# A nanobody interface with the peptidase ImmA

The target was the Zn-dependent peptidase ImmA (M78 family) from Propionibacteriales.

Target sequence: MAVAHPWRALRSLPGVRVEWSKDDALLQGADAWWYPDQDVILMDARAKQVVKRCALAHELAHRERRDVPCSGRAERRQELAADRWAARWLIGIEPLAEVLRWTSCEVEAATELWVTLHLLRVRLQHLDPAERRYLSRRLSTVP

Starting nanobody, numbered sequentially along the chain: EVQLVESGGGLVQAGGSLRLSCVASGIPLDGGFLAWYRQPPGNERDWVATIIGSFKSYADSVKGRFTVSRDNAKNTLYLQMNSLEPEDTATYYCWDELLQIWGQGTLVTVSS

The predicted pose of the binder on its target:
Amino acid sequence: MAVAHPWRALRSLPGVRVEWSKDDALLQGADAWWYPDQDVILMDARAKQVVKRCALAHELAHRERRDVPCSGRAERRQELAADRWAARWLIGIEPLAEVLRWTSCEVEAATELWVTLHLLRVRLQHLDPAERRYLSRRLSTVP
Amino acid sequence: EVQLVESGGGLVQAGGSLRLSCVASGIPLDGGFLAWYRQPPGNERDWVATIIGSFKSYADSVKGRFTVSRDNAKNTLYLQMNSLEPEDTATYYCWDELLQIWGQGTLVTVSS
Repeated sequence: MAVAHPWRALRSLPGVRVEWSKDDALLQGADAWWYPDQDVILMDARAKQVVKRCALAHELAHRERRDVPCSGRAERRQELAADRWAARWLIGIEPLAEVLRWTSCEVEAATELWVTLHLLRVRLQHLDPAERRYLSRRLSTVP
Repeated sequence: EVQLVESGGGLVQAGGSLRLSCVASGIPLDGGFLAWYRQPPGNERDWVATIIGSFKSYADSVKGRFTVSRDNAKNTLYLQMNSLEPEDTATYYCWDELLQIWGQGTLVTVSS
């Protein structure tokens, strides 16, 4: 995968195809779906660009993880794992630390990082211990 | 020894306001990765608000009504709660993400 540009990464993946739809019945309330048998990502054509970017990253996470169709608790775990993967890919620790230094507003932070509020919150809720220590030190007002 | 001690809970009427405090000892709170959680009776702990440096984030259910803040001189984390509703009834806990420690909790009861 290239730098955190899902559309650029997509161009370098053999066989992956994106299909655009406005059909609510086909989308079933989701922004996107990855169909592993066809290696097709169905995308909501009406979504805002930031939503498309994040939804593509999420479906590419399922693909990278080789997730299989499932239901219930297993499905919820897969969805969280895909969100965590996408959030980590789209939001590096350095850009995160930098934006949090100058803004106190989560909407502004998400806008600057070019992600949805959802993925920003996922990133912040699933930092590893080293990242937590780094952010704490980086954002301290005490030298 | 590092400790977090919450205070400020109590009984309040719906529509009222309350300010919770979390005083830290043994570690400075400046620049910390801190949060408030709440546990409604018979339920699991829910995230309420986070403060990291000056950055603040809120659960949708409290956004616009609650404000998290920190007073470095007093080494105290605050949660200002306005427009309280009975659904806000819970034991409120402060949490230090870096140290992975909880305070003891302070009970807030909002009556109709």

All structures and statements about binding here came from computation, and none from experiment.

## CDR2 and the CDR1 loop

Round 1 made two swaps in the binder's CDR2, S54D and F55N. S54 had only grazed target L100 and S104, whereas F55 had packed against target L100, S104, E106 and L124. Predicted affinity was lower, and the starting design remained the current lead. The variant had no reliable pose. Asparagine probably could not replace a ring lying against leucines, although the aspartate may also have contributed.

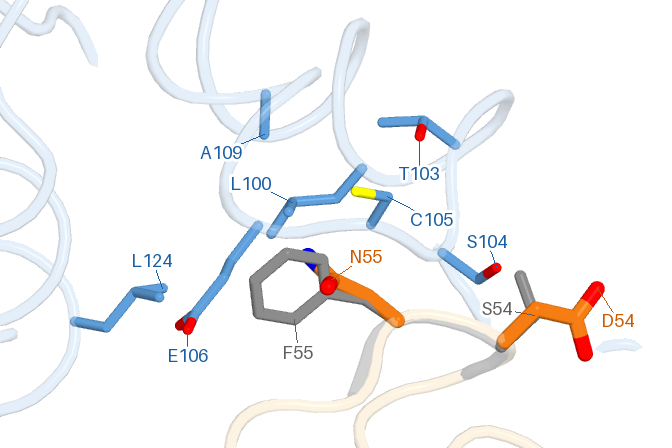
S54D and F55N near target L100, S104, E106 and L124, with old side chains in gray, new ones in orange and target residues in blue. In every panel, a dashed line is a polar contact in that particular model; the text goes by what most predictions agree on, which may be fewer bonds.

Round 2 combined G31L in CDR1 with F55Y and S57D. The backbone of G31 had hydrogen-bonded to target S136, F55 had occupied the patch around L100 and L124, and S57 had hydrogen-bonded to target E106. The variant was a poorer predicted binder and was set aside. It could not be placed with confidence, but a new carboxylate beside E106 and a hydroxyl in the leucine patch were both plausible liabilities.

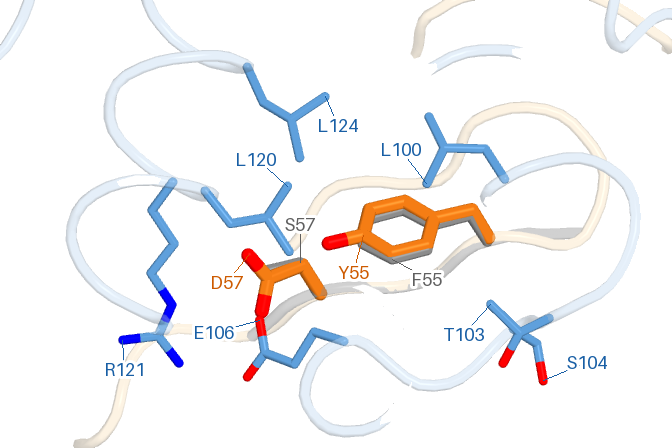
F55Y and S57D beside target L100, E106, R121 and L124.

In round 3 the swaps were D30R and G53W. Binder D30 had packed and hydrogen-bonded against target T141 and V142, near the end of the chain, while G53 had brushed L139. Predicted affinity decreased, so neither was kept. With no dependable pose, the cause stayed open: arginine may have disrupted the hydrogen bonds, or tryptophan may have been too large.

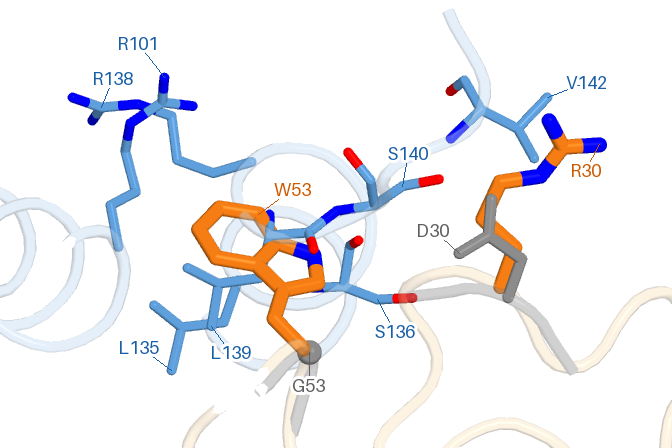
D30R and G53W near target L135, L139, S140 and V142.

## The loops around target S104, R132 and T141

Round 4 paired D30T with E97D in CDR3. D30 had held target T141 and V142, and E97 had packed against R132 and formed a salt bridge with it. This gave a poorer predicted binder, and the current lead stood. No convincing pose emerged. Aspartate retains glutamate's charge but is one carbon shorter, so lost reach may have mattered, as may the removal of the carboxylate at position 30.

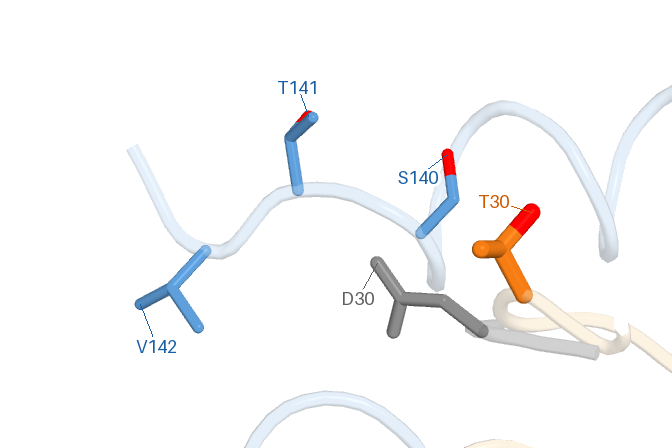
D30T beside target S140, T141 and V142.

Round 5 introduced S54T and K56P. S54 had lain at the edge of target L100 and S104, and K56 had shared a backbone hydrogen bond with S104. Predicted affinity was essentially unchanged, and the swaps were not adopted. In a shifted pose, T54 packed on S104 and hydrogen-bonded to its backbone, while P56 made no lasting contact. Binder F55 gained target C105 and A109, and L98 gained S136, but CDR1 lost its contacts with V142 and its bond to S136. The gains and losses appeared to cancel.

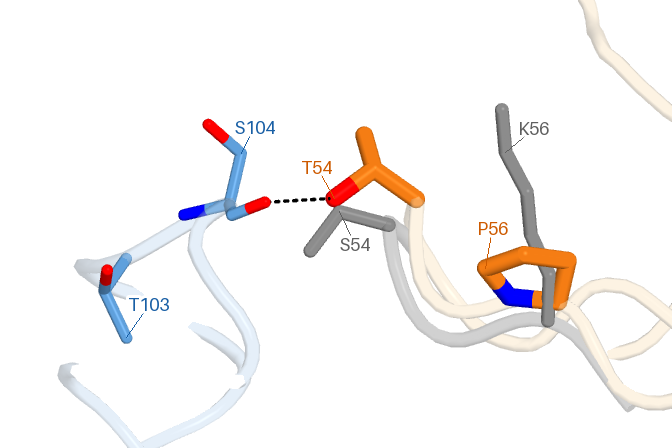
S54T and K56P beside target T103 and S104.

G32Y and Q100Y followed in round 6, at binder positions that had only skimmed target S136 and R132, respectively. Predicted affinity was lower, and both were discarded. The complex was too uncertain to show why, though a slight contact need not mean that there is room for an aromatic ring.

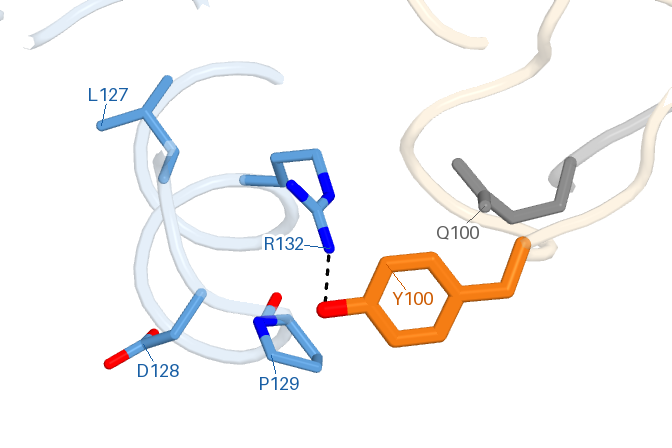
Q100Y near target L127, P129 and R132.

## The E106 and R121 edge and the L127 surface

Round 7 tested S57Y and Y58D at the far end of CDR2. S57 had hydrogen-bonded to target E106, and the backbone of Y58 to R121. Predicted affinity increased, and this variant became the current lead. Y57 packed on E106 and L124, and binder F55 extended its contacts to T103, C105 and A109. D58 preserved the backbone bond but brought a negative charge close to E106. Broader packing probably outweighed that repulsion, although the two swaps were not separated.

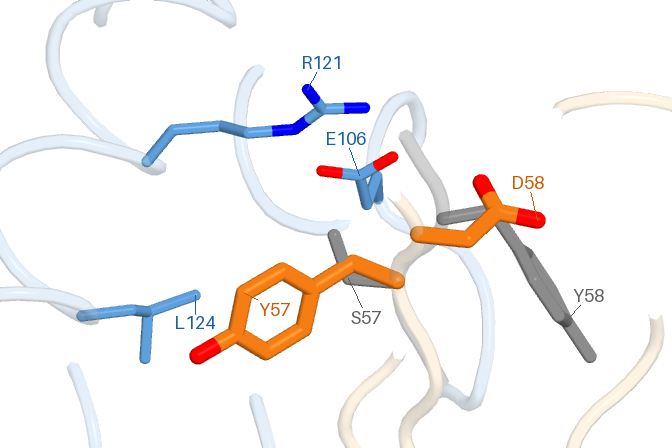
S57Y and Y58D beside target E106, R121 and L124.

Round 8 brought together F33Y, D58N and L98I. In the current lead, F33 had packed on target L127 and R132, D58 had sat near E106 while bonding to R121 through its backbone, and L98 had rested on R133. The result was a much poorer predicted binder, which was dropped. Lacking a credible pose, it could not reveal which swap was responsible. Any relief from removing the charge near E106 was evidently insufficient.

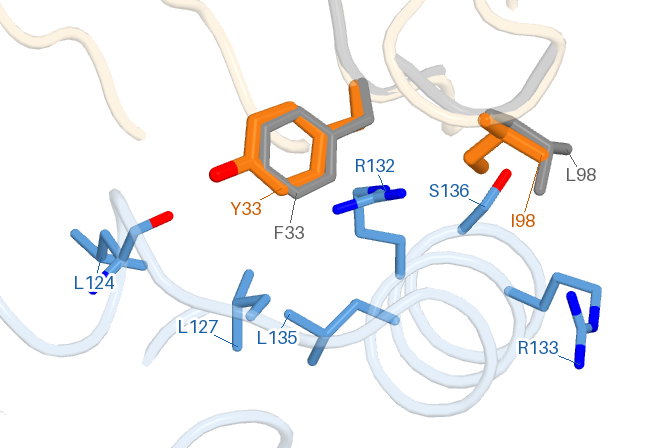
F33Y and L98I near target L127, R132, R133 and S136.

Round 9 used F33Y again, now with G53Q. F33 had lain against target L127 and R132, and G53 had scarcely reached L139. Predicted affinity was higher, and both swaps entered the current lead. The pose shifted: Y33 packed on R132 and bonded to S136 through its backbone, while Q53 hydrogen-bonded to the backbone of target L100. Binder I27 and P28 gained V142, S54 replaced K56 in bonding to the S104 backbone, and I52 and F55 lost L139 and T103, respectively. The new hydrogen bonds may have helped. F33Y was also shown to be tolerable, which cast suspicion on its partners in round 8.

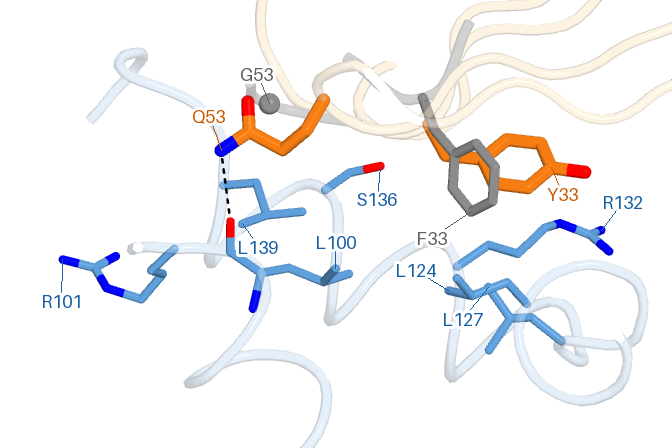
F33Y and G53Q among target L100, L127, R132, S136 and L139.

## The R132 to L139 helix and the L100 patch

Round 10 made the swaps D30W and E97V. D30 had hydrogen-bonded to target T141, and E97 had packed on R132 and R133, with a salt bridge to R132. Predicted affinity decreased sharply, leaving the current lead in place. The variant found no trustworthy pose. Both swaps removed a carboxylate that had a polar partner, and valine could offer the arginines no compensating charge.

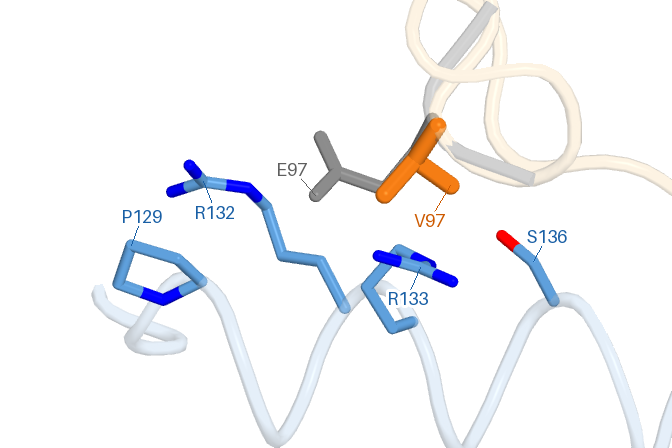
E97V beside target P129, R132, R133 and S136.

G31F, S54T and F55Y made up round 11. G31 had grazed target L139, S54 had hydrogen-bonded to the S104 backbone, and F55 had packed on L100, S104, C105, E106 and L124. Predicted affinity was far lower, and none was retained. No pose could be assigned with confidence. Since S54T had been tolerated in round 5, albeit in another background, the bulk at position 31 and the hydroxyl at 55 were the likelier causes.

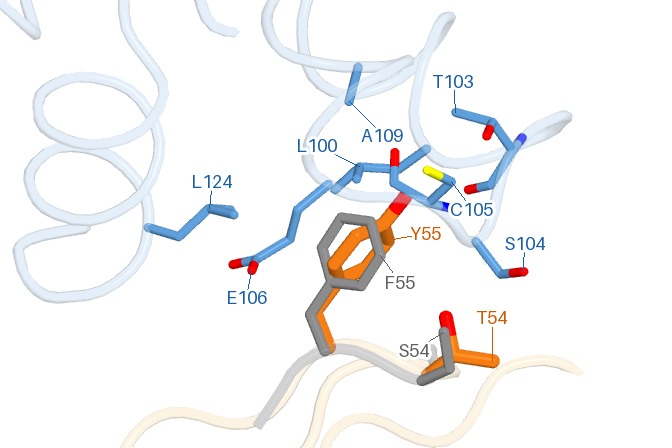
S54T and F55Y near target L100, S104, E106 and L124.

Round 12 combined G31I, Y33G and L98G. G31 had made marginal contact with target L139, Y33 had packed on R132 and bonded through its backbone to S136, and L98 had lain against S136 and R137. The variant was a far poorer predicted binder and went no further. It adopted a different pose, with I31 on L135, S136 and L139, G33 just reaching L124 and Q125, and G98 in a backbone hydrogen bond with Q125. Removing two large side chains probably cost the binder its original seat on the helix.

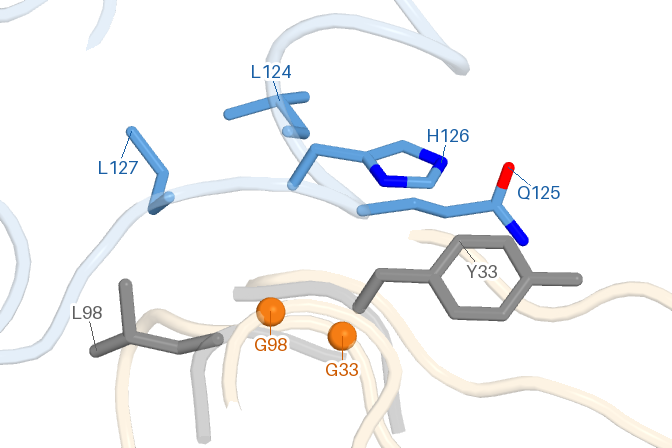
Y33G and L98G near target L124, Q125, H126 and L127.

Round 13 altered only CDR3, with E97L and L98I. E97 had paired with target R132 and packed on R132 and R133, while L98 had covered S136 and R137. There was a large decrease in predicted affinity, so the current lead was kept. The pose was unresolved. Leucine could not form the salt bridge, and isoleucine, which branches closer to the backbone, may have fitted the helix less well.

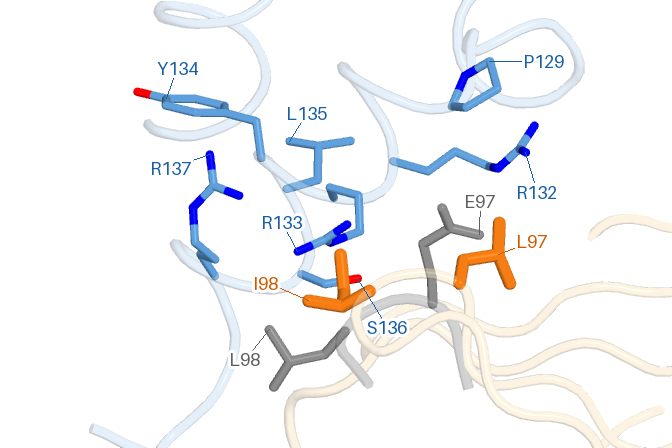
E97L and L98I beside target R132, R133, S136 and R137.

## Around target L139, L124 and Q125

Round 14 comprised G31N, Q53A and Y57T. G31 had brushed target L139, Q53 had bonded to the L100 backbone, and Y57 had hydrogen-bonded to E106 and packed on R121, L124 and Q125. A better predicted binder resulted and took over as the current lead. N31 and A53 both packed on L139, and T57 still met L124 and Q125. Binder W47 gained Q125 and F55 regained T103; S54 traded its bond to S104 for packing, and I27 and P28 left V142. The smaller residues at 53 and 57 may have let the surfaces settle together, so their earlier hydrogen bonds seemed dispensable.

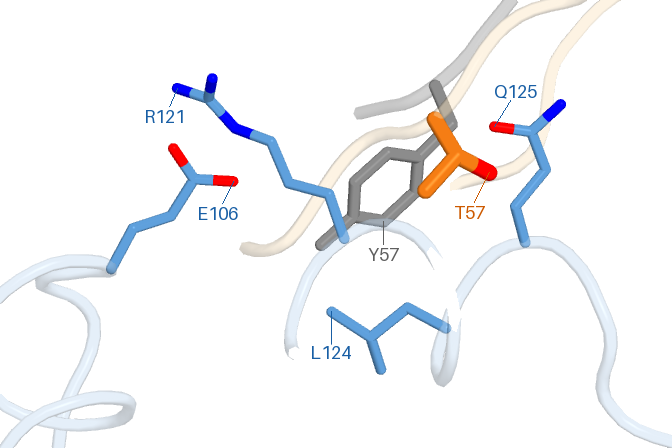
Y57T beside target E106, R121, L124 and Q125.

In round 15, G32F was paired with F55G. G32 had lightly contacted target S136 and L139, while F55 had spanned L100, T103 through E106, A109 and L124. Predicted affinity was much lower, and the pair was rejected. No firm pose was obtained. Deleting the ring presumably emptied the patch, and phenylalanine at 32 may have crowded the helix, as tyrosine may have in round 6.

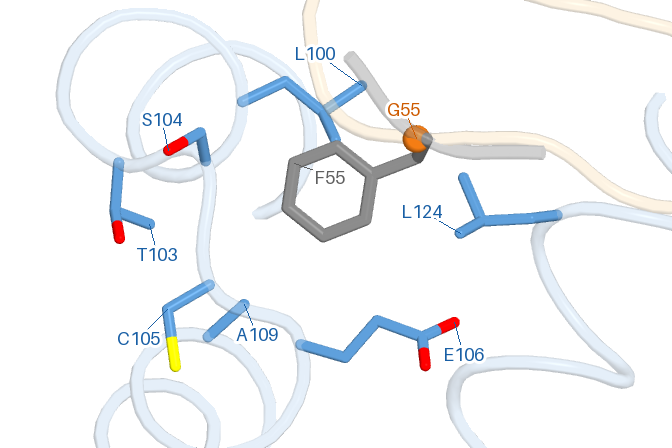
F55G among target L100, S104, E106, A109 and L124.

Round 16 tried Y33E and F55Y. Y33 had packed on target L127 and R132, with its backbone bonded to S136, and F55 had filled the patch between L100 and L124. Predicted affinity decreased steeply, and the current lead was unchanged. The variant could not be positioned reliably. Glutamate might have paired with R132, but it would have been a poor substitute for a ring against L127. F55Y had again accompanied a loss, though never on its own.

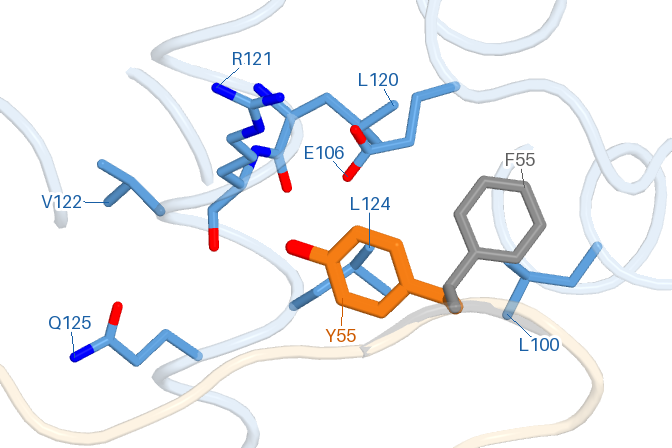
F55Y near target L100, E106, R121 and L124.

Round 17 introduced N31R and L99H. Binder N31 had packed on target L139, and L99 had no persistent contact with the target. Predicted affinity was higher, and the variant became the current lead. R31 kept the L139 packing and added a hydrogen bond to the L100 backbone, while binder D58 gained a backbone bond to Q125. H99 remained out of steady contact. Arginine's long, polar-tipped side chain offered the more direct explanation, but an indirect effect of H99 could not be excluded.

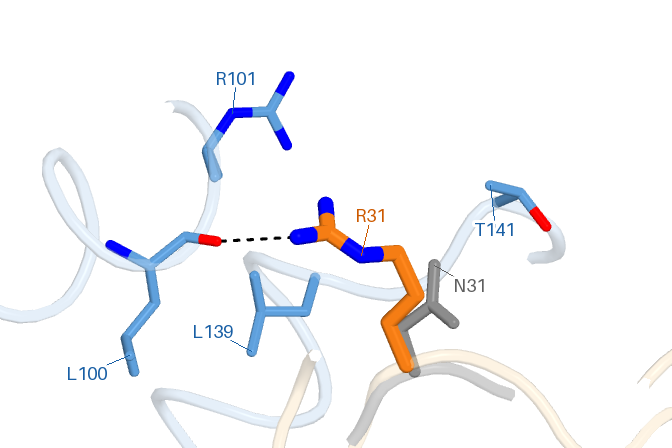
N31R beside target L100, R101, L139 and T141.

## The interface as a whole

The round 17 design was the best overall and a far better predicted binder than the start, although its modelled interface was only moderately confident. It carried G31R, F33Y, G53A, S57T, Y58D and L99H.

Final sequence: EVQLVESGGGLVQAGGSLRLSCVASGIPLDRGYLAWYRQPPGNERDWVATIIASFKTDADSVKGRFTVSRDNAKNTLYLQMNSLEPEDTATYYCWDELHQIWGQGTLVTVSS

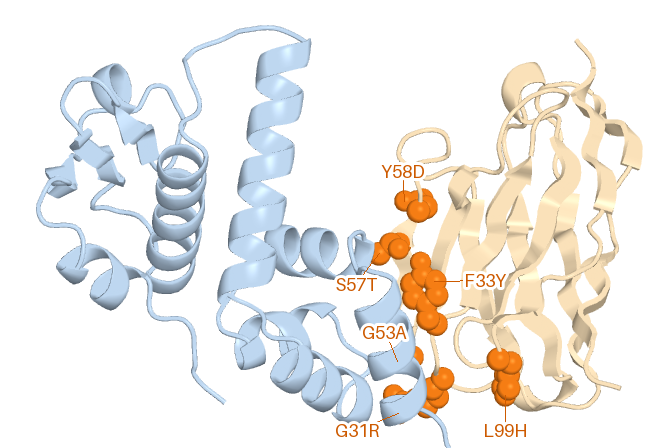
The final complex, with the target in pale blue, the binder in pale orange and side chains that differ from the start as orange spheres.

Because swaps were always made together, the preferences at single positions remained inferences. The predictions favored phenylalanine at binder position 55, lying across target L100, T103 through E106, A109 and L124, with I52 nearby on L100, L135 and L139. They also favored an aromatic residue at 33 against L127 and R132, glutamate at 97 beside R132 and R133 (its final salt-bridge partner), and leucine at 98 on S136 and R137. At the margins, they supported aspartate at 30 bonding near S140 and T141, a polar residue at 31 able to pack on L139, a small residue at 53, and an uncharged residue at 57 that could meet L124 and Q125.

The predictions argued against replacing F55, even with tyrosine, and against losing the ring at 33. They likewise disfavored variants that changed D30 or L98, shortened or neutralized E97, or placed large hydrophobic side chains at 31, 32 or 53.